# Mutating an antibody Fv against a PepSY-like protein

The antibody covered a patch of loops and strands, part hydrophobic and part charged, on a putative beta-lactamase-inhibitor-like PepSY-like domain-containing protein from Bergeyella zoohelcum. All structures and binding outcomes here were computed, and none was measured.

Target sequence: MKKILITAMTLFVGVIFGQEGPIGFNQLPKNAQSFVNKYFGKGVVSTVIRDKEVSKIDYKVIMKDGTKITFDGRGNWDDVETKGYSVPAALIPVSIRNYVAQNYKGIQIVGIDKESYKYKIELSNRMDLEFNKQGKFIKIGD

Starting antibody: VH: QVQLVQSGAEVKKPGASVKVSCKAFGYTFTKHNMHWVRQAPGQGLEWVGWIFPLNGHTRYAQKFQGRVTMTRDTSISTAYMELSRLRSDDTAVYYCARSNNDNGRNPYSWGQGTMVTVSS VL: DIQMTQSPSSVSASVGDRVTIACQASQYIDDDLNWYQQRPGKAPQLLIYAASKRASGVPSRFSGSGSGTDFTLTINSLQPEDFATYYCQQDSSKRFTFGGGTKLEIK

Backbone model:
């Protein structure tokens, strides 16, 4: 009786944590579905992945063209990486977009990562830029 | 038409430095990364790093960190690679290569190469 | 750094043959894999980028495939000018790396 309860609890914990696998698009949070349709609706979704960890769930949408979009468990986007085109301008804070246009003419923004305290911007030439949450340039990243 | 013209062959002793130049023609020099790639005699290709000529920002292969310095002079559309504390295994052809237009990343348009020989 | 392992290191083939060259990355690199051809005494030339996209002017007998860690360059109906050394190269990480090369010889 005691051994069965411990074994069952251990198995459930091990199965729940550290899971990553494909899901259907309709299994994304509704706001994440709306985001993909609004900003990437002309593209074809290839794969949707749910990554379930100890204290959080993340979602990844991979488009047929290789674009990757990451959402937190509430369906809020936190990372967009594109292939061969600029990240949609509406996703980039205006001050960041202006800074790149002014200082990096002819170079596209191909990635944006929204962290708790900063934005990380990837340029098409493999430079990384960091900005604070107010959109002010901090530094060139490694 | 893109053309990259490199400086001539160099012979150096161990412990010296060498500075190879790469003059760019046929495109806007400041808008594309310039790569450096080397090849020892009879060996494979080895990526050394790149420079972005607009602002001079560089990225180096870890093996060369601390020994290589890439610079440029935008007024003459010329990139430079300097390798210090030369060893005999630094003997190689050193190529410059401009990045791919389509994605801005990989080496695409190559210079003719510069032979650097390090011998005692 | 990401290691790129090519196989075989050399291959002998005849004009008209189909040849396949493999490249394996030490970690996941998506489709950020390029192929170069180097003829003796010449600078390398880009054949394939983004795993499968032919560079301008590259004949259709060259094709690339794969994603993740395993990649293949295929040359259909070999021509005399195809006897050269082929390199894969990843541009997924901040520091690029080449494979060791595959020498394609006549026979």
């Amino acid at each position: 009786m005691k051994k069965i309860l411990i074994t069952a609890m251990t198995l459930f914990v091990g199965v729940i944590f550290g899971q990553e696998g494909p899901i259907g698009f309709n299994q994304l949070p509704k706001n994440a579905q709306s985001f993909v349709n609004k900003y990437f609706g002309k593209g074809v979704v290839s794969t949707v992945i749910r990554d379930k960890e100890v204290s959080k769930i993340d979602y990844k949408v991979i488009m047929k063209d290789g674009t990757k979009i990451t959402f937190d468990g509430r369906g809020n986007w936190d990372d967009v990486e594109t292939k061969g085109y600029s990240v949609p301008a509406a996703l980039i804070p205006v001050s960041i977009r202006n800074y790149v246009a002014q200082n990096y003419k002819g170079i596209q923004i191909v990635g944006i990562d929204k962290e708790s305290y900063k934005y990380k911007i990837e340029l098409s030439n493999r430079m990384d830029l960091e900005f604070n949450k107010q959109g002010k340039f901090i530094k060139i990243g490694d | 038409q893109v053309q990259l013209v490199q400086s001539g062959a160099e012979v150096k002793k161990p412990g010296a430095s060498v500075k190879v130049s790469c003059k760019a023609f046929g495109y806007t020099f400041t808008k594309h990364n310039m790569h450096w790639v080397r090849q020892a005699p009879g060996q494979g290709l080895e990526w050394v790093g790149w420079i972005f000529p607009l602002n001079g920002h560089t990225r180096y292969a870890q093996k060369f960190q601390g020994r290589v310095t890439m610079t440029r002079d935008t007024s003459i559309s010329t990139a430079y690679m300097e390798l210090s504390r030369l060893r005999s295994d630094d003997t190689a052809v050193y190529y410059c290569a401009r990045s791919n237009n389509d994605n801005g990343r990989n080496p695409y348009s190559w210079g003719q190469g510069t032979m650097v020989t390090v011998s005692s | 750094d990401i290691q790129m392992t090519q196989s075989p290191s050399s291959v002998s083939a005849s004009v008209g043959d189909r040849v396949t060259i493999a490249c394996q990355a030490s970690q996941y690199i998506d489709d950020d894999l390029n192929w170069y051809q180097q003829r003796p005494g010449k600078a390398p030339q880009l054949l394939i980028y983004a795993a499968s996209k032919r560079a301008s002017g590259v004949p259709s007998r060259f094709s690339g495939s794969g994603s993740g860690t395993d990649f293949t360059l295929t040359i259909n109906s070999l021509q005399p000018e195809d006897f050269a050394t082929y390199y894969c190269q990843q541009d997924s990480s901040k520091r690029f790396t080449f494979g060791g090369g595959t020498k394609l010889e006549i026979k």

Numbering runs sequentially along each chain. Antibody residues are marked VH or VL, and unmarked residues belong to the target.

In the starting design, the first baseline, VH Trp50, VH Phe52 and VH His57 gathered around Met127. VL Asp30, VL Asp31 and VL Asp32 formed salt bridges with Lys83, and both chains touched Arg126.

## VH Leu52 and VL Arg32

With leucine in place of VH Phe52 and arginine in place of VL Asp32, the target was predicted to be held far more weakly. The phenylalanine had rested against Tyr104, Ile107 and Met127, and the aspartate had paired with Lys83. Lost packing and charge repulsion were both plausible causes, but the mutant could not be placed reliably on the target.

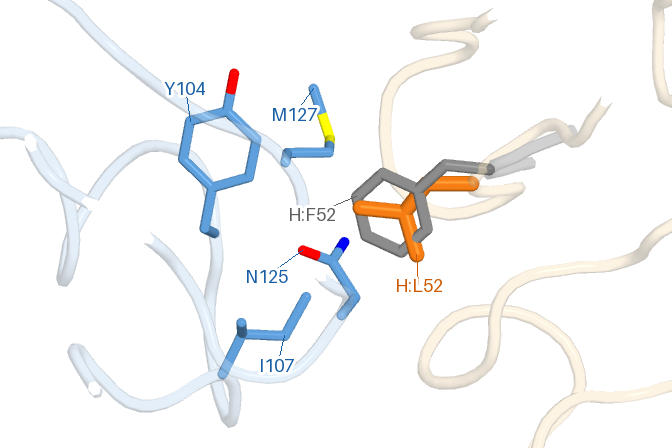
Leucine (new, orange) in place of VH Phe52 (old, gray), with target residues Tyr104, Ile107 and Met127 (blue). Throughout, dashed lines are the polar contacts of just the one model drawn; the discussion ignores those that don't recur across predictions.

## VH Phe54 and VL Arg93

For phenylalanine in place of VH Leu54 and arginine in place of VL Ser93, predicted binding deteriorated sharply relative to the baseline. The leucine had only grazed Asn103 and Tyr104, and the serine Arg126. The new arginine may have repelled Arg126, though no dependable complex emerged to show it.

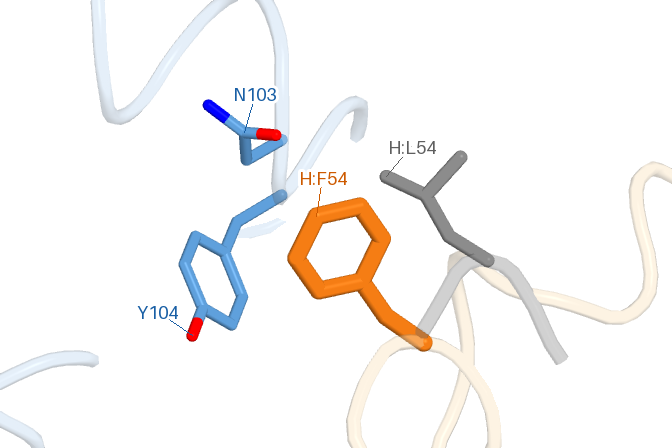
Phenylalanine in place of VH Leu54, with Asn103 and Tyr104.

## VH Leu31 and VH Tyr105

The predicted affinity conferred by leucine in place of VH Lys31 and tyrosine in place of VH Arg105 trailed that of the baseline. Leucine made fuller contact with Lys105. Tyrosine removed a positive charge near Lys83 and Arg126, trading packing against Arg126 for contact with Asn125 and a hydrogen bond to Ser124. These seemingly favorable changes left the decline unexplained.

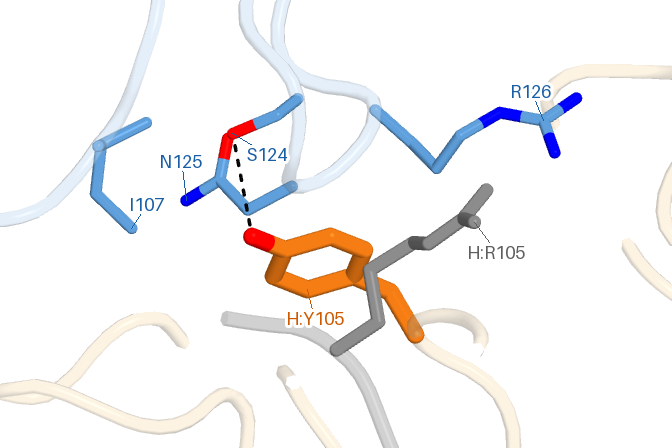
Tyrosine in place of VH Arg105, with Ser124, Asn125 and Arg126.

## VH Asp52 and VL Asn93

With aspartate in place of VH Phe52 and asparagine in place of VL Ser93, a much weaker hold was expected. No trustworthy arrangement was found. The serine had scarcely touched Arg126, whereas the aspartate brought charge where a ring had met Tyr104, Ile107 and Met127. That was probably costly, although neither mutation was tested alone.

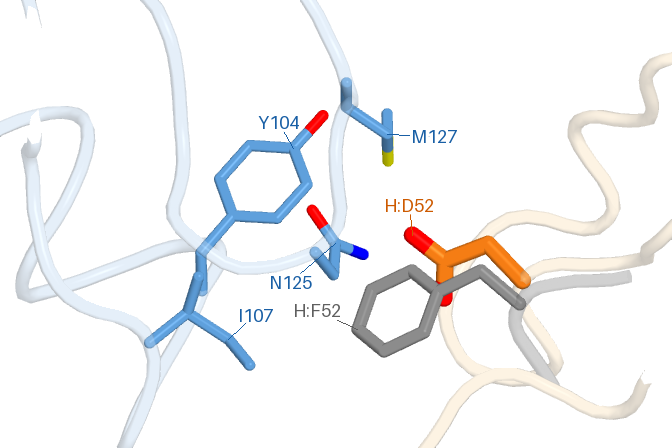
Aspartate in place of VH Phe52, overlaid on the baseline pose, with Tyr104, Ile107 and Met127.

## VH Asn54 and VH Gln57

For asparagine in place of VH Leu54 and glutamine in place of VH His57, computed binding deteriorated greatly. The leucine had skirted Tyr104, and the histidine ring had lain against Met127 and Ile140. Polar amides may have suited this surface poorly, but the mutant's placement was too uncertain to tell.

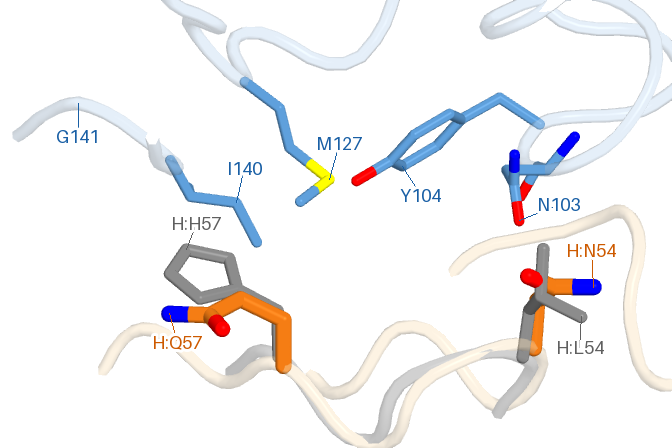
Asparagine in place of VH Leu54 and glutamine in place of VH His57, with Tyr104, Met127 and Ile140.

## VH Leu57 and VL Tyr93

The modelled affinity with leucine in place of VH His57 and tyrosine in place of VL Ser93 fell far below the baseline's. The new contacts could not be established. Leucine may have fitted Met127 and Ile140 less well than a flat ring, or tyrosine may have crowded Arg126.

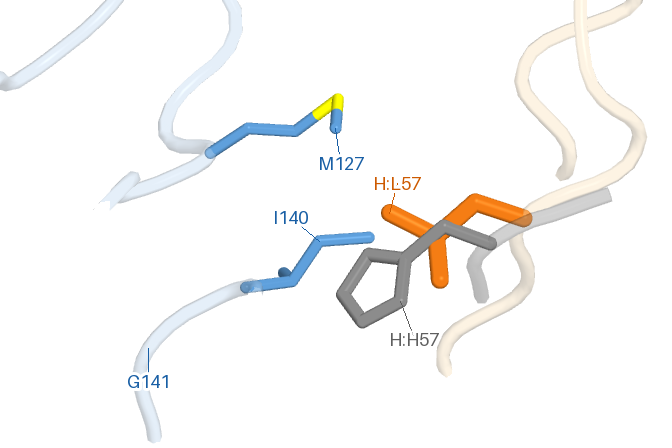
Leucine in place of VH His57, with Met127 and Ile140.

## VH Tyr55 and VL Ala32

With tyrosine in place of VH Asn55 and alanine in place of VL Asp32, the predicted hold was far weaker. Tyrosine exchanged a hydrogen bond to Tyr104 for bonds to Tyr99 and Asn103, and leaned on Tyr104 and Ile140. Alanine gave up the salt bridge to Lys83. The antibody also shifted, losing packing between VH Asn33 and Asn125 and between VH Phe52 and Ile107. These losses apparently outweighed the gains.

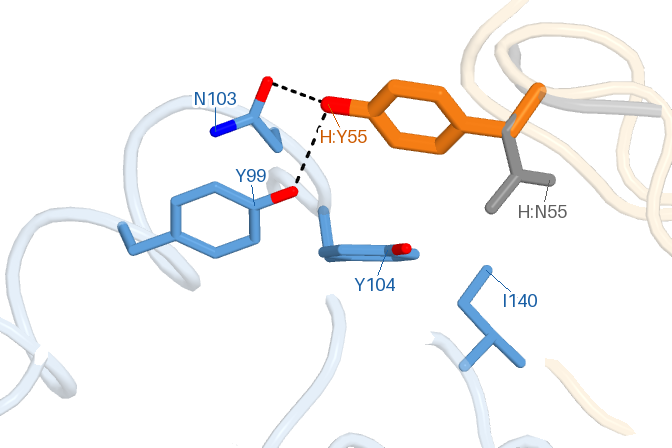
Tyrosine in place of VH Asn55, the old antibody overlaid on the new pose, with Tyr99, Asn103 and Tyr104.

## VH Phe57 and VL Tyr92

For phenylalanine in place of VH His57 and tyrosine in place of VL Ser92, predicted binding improved. Phenylalanine kept the contacts with Met127 and Ile140, offering them a less polar ring. Tyrosine preserved the backbone hydrogen bond to Arg126 and also reached Lys3. Either could have helped, and both entered the baseline.

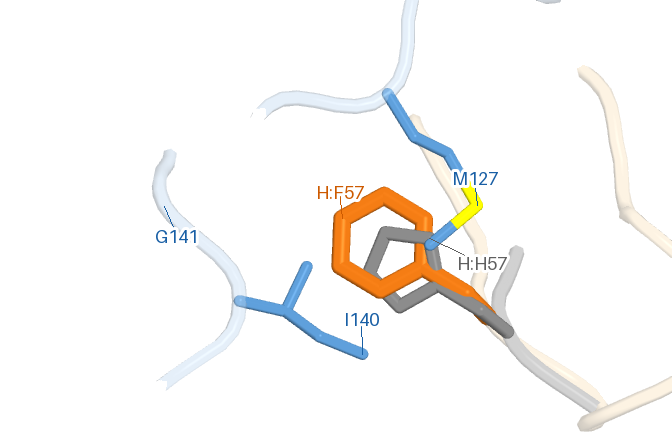
Phenylalanine in place of VH His57, with Met127 and Ile140.

## VH Val104 and VL Asn91

The computed affinity conferred by valine in place of VH Gly104 and asparagine in place of VL Asp91 roughly equalled the new baseline's. Glancing contacts with Ser124 and Asn125 disappeared, while the asparagine's backbone formed a hydrogen bond to Arg126. The effects may have been small or offsetting, and neither mutation was kept.

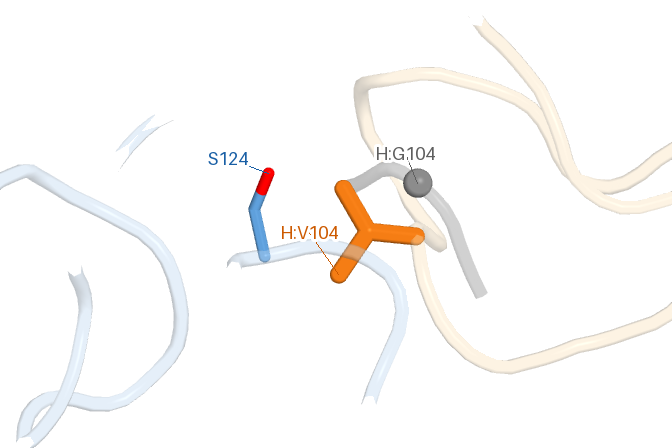
Valine in place of VH Gly104, with Ser124.

## VH Tyr57 and VH Leu103

With tyrosine in place of VH Phe57 and leucine in place of VH Asn103, the target was expected to be held more weakly. Tyrosine still met Met127 and Ile140 and added a hydrogen bond to the Gly141 backbone, while leucine lost a faint contact with Ser124. The contacts offered no clear cause, and the baseline stood.

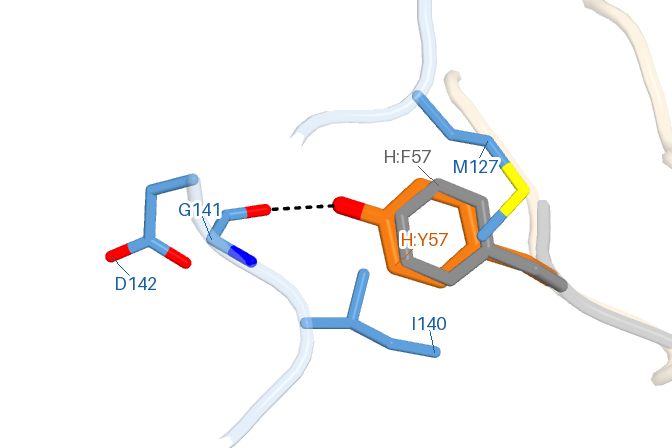
Tyrosine in place of VH Phe57, with Met127, Ile140 and Gly141.

## VH Asp105 and VL His94

For aspartate in place of VH Arg105 and histidine in place of VL Lys94, modelled binding deteriorated. Aspartate removed a like charge beside Arg126. Histidine, however, reduced the salt bridge with Asp128 to a hydrogen bond and lost contact with Asp142, and VL Asp30 no longer paired with Lys83. The lost charge pairs may have dominated.

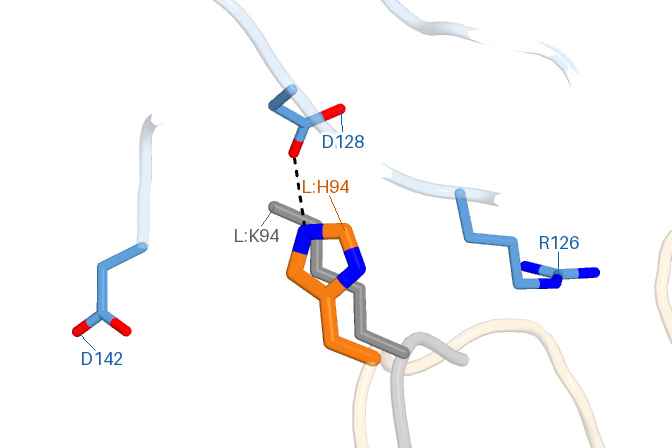
Histidine in place of VL Lys94, with Arg126, Asp128 and Asp142.

## VL Tyr32 and VL Ser91

The predicted affinity conferred by tyrosine in place of VL Asp32 and serine in place of VL Asp91 exceeded the baseline's. Tyrosine replaced a salt bridge to Lys83 with packing, while serine, like its predecessor, only brushed Arg126. With two aspartates still nearby, Lys83 may have gained more from a ring than from a third charge. Both mutations were carried forward, their separate effects unknown.

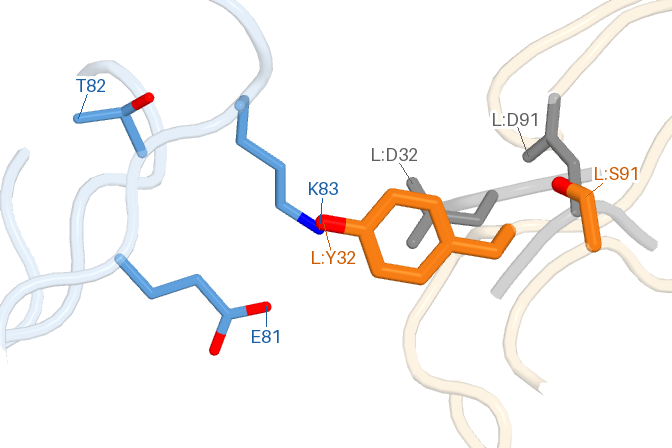
Tyrosine in place of VL Asp32 and serine in place of VL Asp91, with Glu81, Thr82 and Lys83.

## VH Met99 and VL Asp96

With methionine in place of VH Ser99 and aspartate in place of VL Phe96, a tighter hold was predicted. Neither original residue had much contact with the target. Methionine now lay against Arg126, aspartate formed a salt bridge with it, and VH Asn106 gained a hydrogen bond to it. Surrounding the arginine apparently outweighed lost hydrogen bonds from VH Asn33 and VL Tyr92 and lost packing between VH Phe52 and Met127. Both mutations were kept.

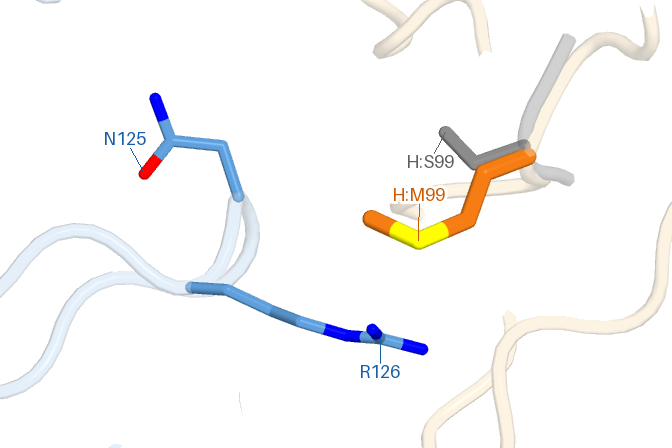
Methionine in place of VH Ser99, with Asn125 and Arg126.

## VH Thr50 and VL Tyr91

For threonine in place of VH Trp50 and tyrosine in place of VL Ser91, computed binding deteriorated from that baseline. The small threonine lost the tryptophan's contact with Met127, and VH Asn33 let go of Asn125. New hydrogen bonds, from the tyrosine's backbone to Arg126 and from VH Asn55 to Tyr104, seemingly did not compensate.

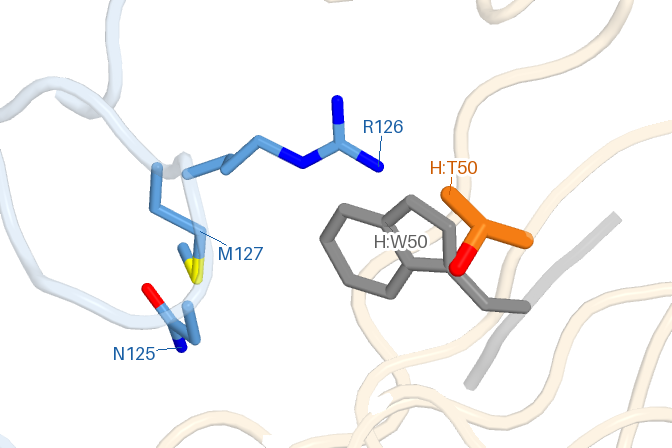
Threonine in place of VH Trp50, with Asn125, Arg126 and Met127.

## What the predictions favored

The best design carried VH Phe57, VH Met99, VL Tyr32, VL Ser91, VL Tyr92 and VL Asp96, and was predicted to bind far better than the starting antibody.

Its sequence: VH: QVQLVQSGAEVKKPGASVKVSCKAFGYTFTKHNMHWVRQAPGQGLEWVGWIFPLNGFTRYAQKFQGRVTMTRDTSISTAYMELSRLRSDDTAVYYCARMNNDNGRNPYSWGQGTMVTVSS VL: DIQMTQSPSSVSASVGDRVTIACQASQYIDDYLNWYQQRPGKAPQLLIYAASKRASGVPSRFSGSGSGTDFTLTINSLQPEDFATYYCQQSYSKRDTFGGGTKLEIK

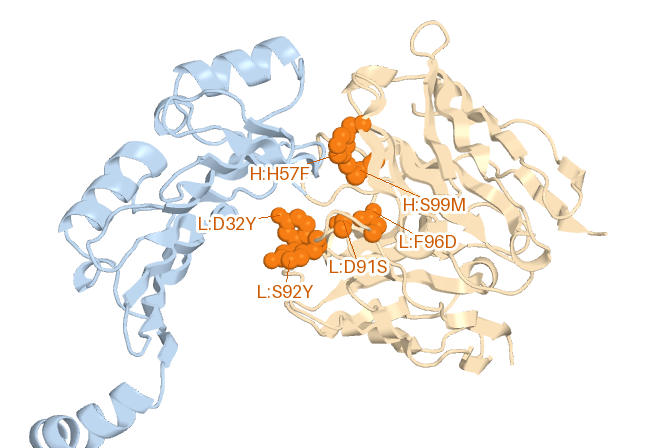
The whole final complex, with the target pale blue, the antibody pale orange and the mutated side chains as orange spheres.

The predictions favored aromatic side chains over Tyr104, Ile107, Met127 and Ile140: tryptophan at VH 50 and phenylalanine at VH 52 and VH 57. Beside them, VH Asn33 held Asn125. Charged target residues were best met with both packing and an opposite charge: VH Met99 and VL Asp96 for Arg126, VL Tyr32 with VL Asp30 and VL Asp31 for Lys83, and VL Lys94 for Asp128.

The predictions argued against removing those VH rings, enlarging VL Ser93, or replacing VH Leu54, VH Arg105 or VL Lys94. Because mutations always came in pairs, each of these preferences remained an inference.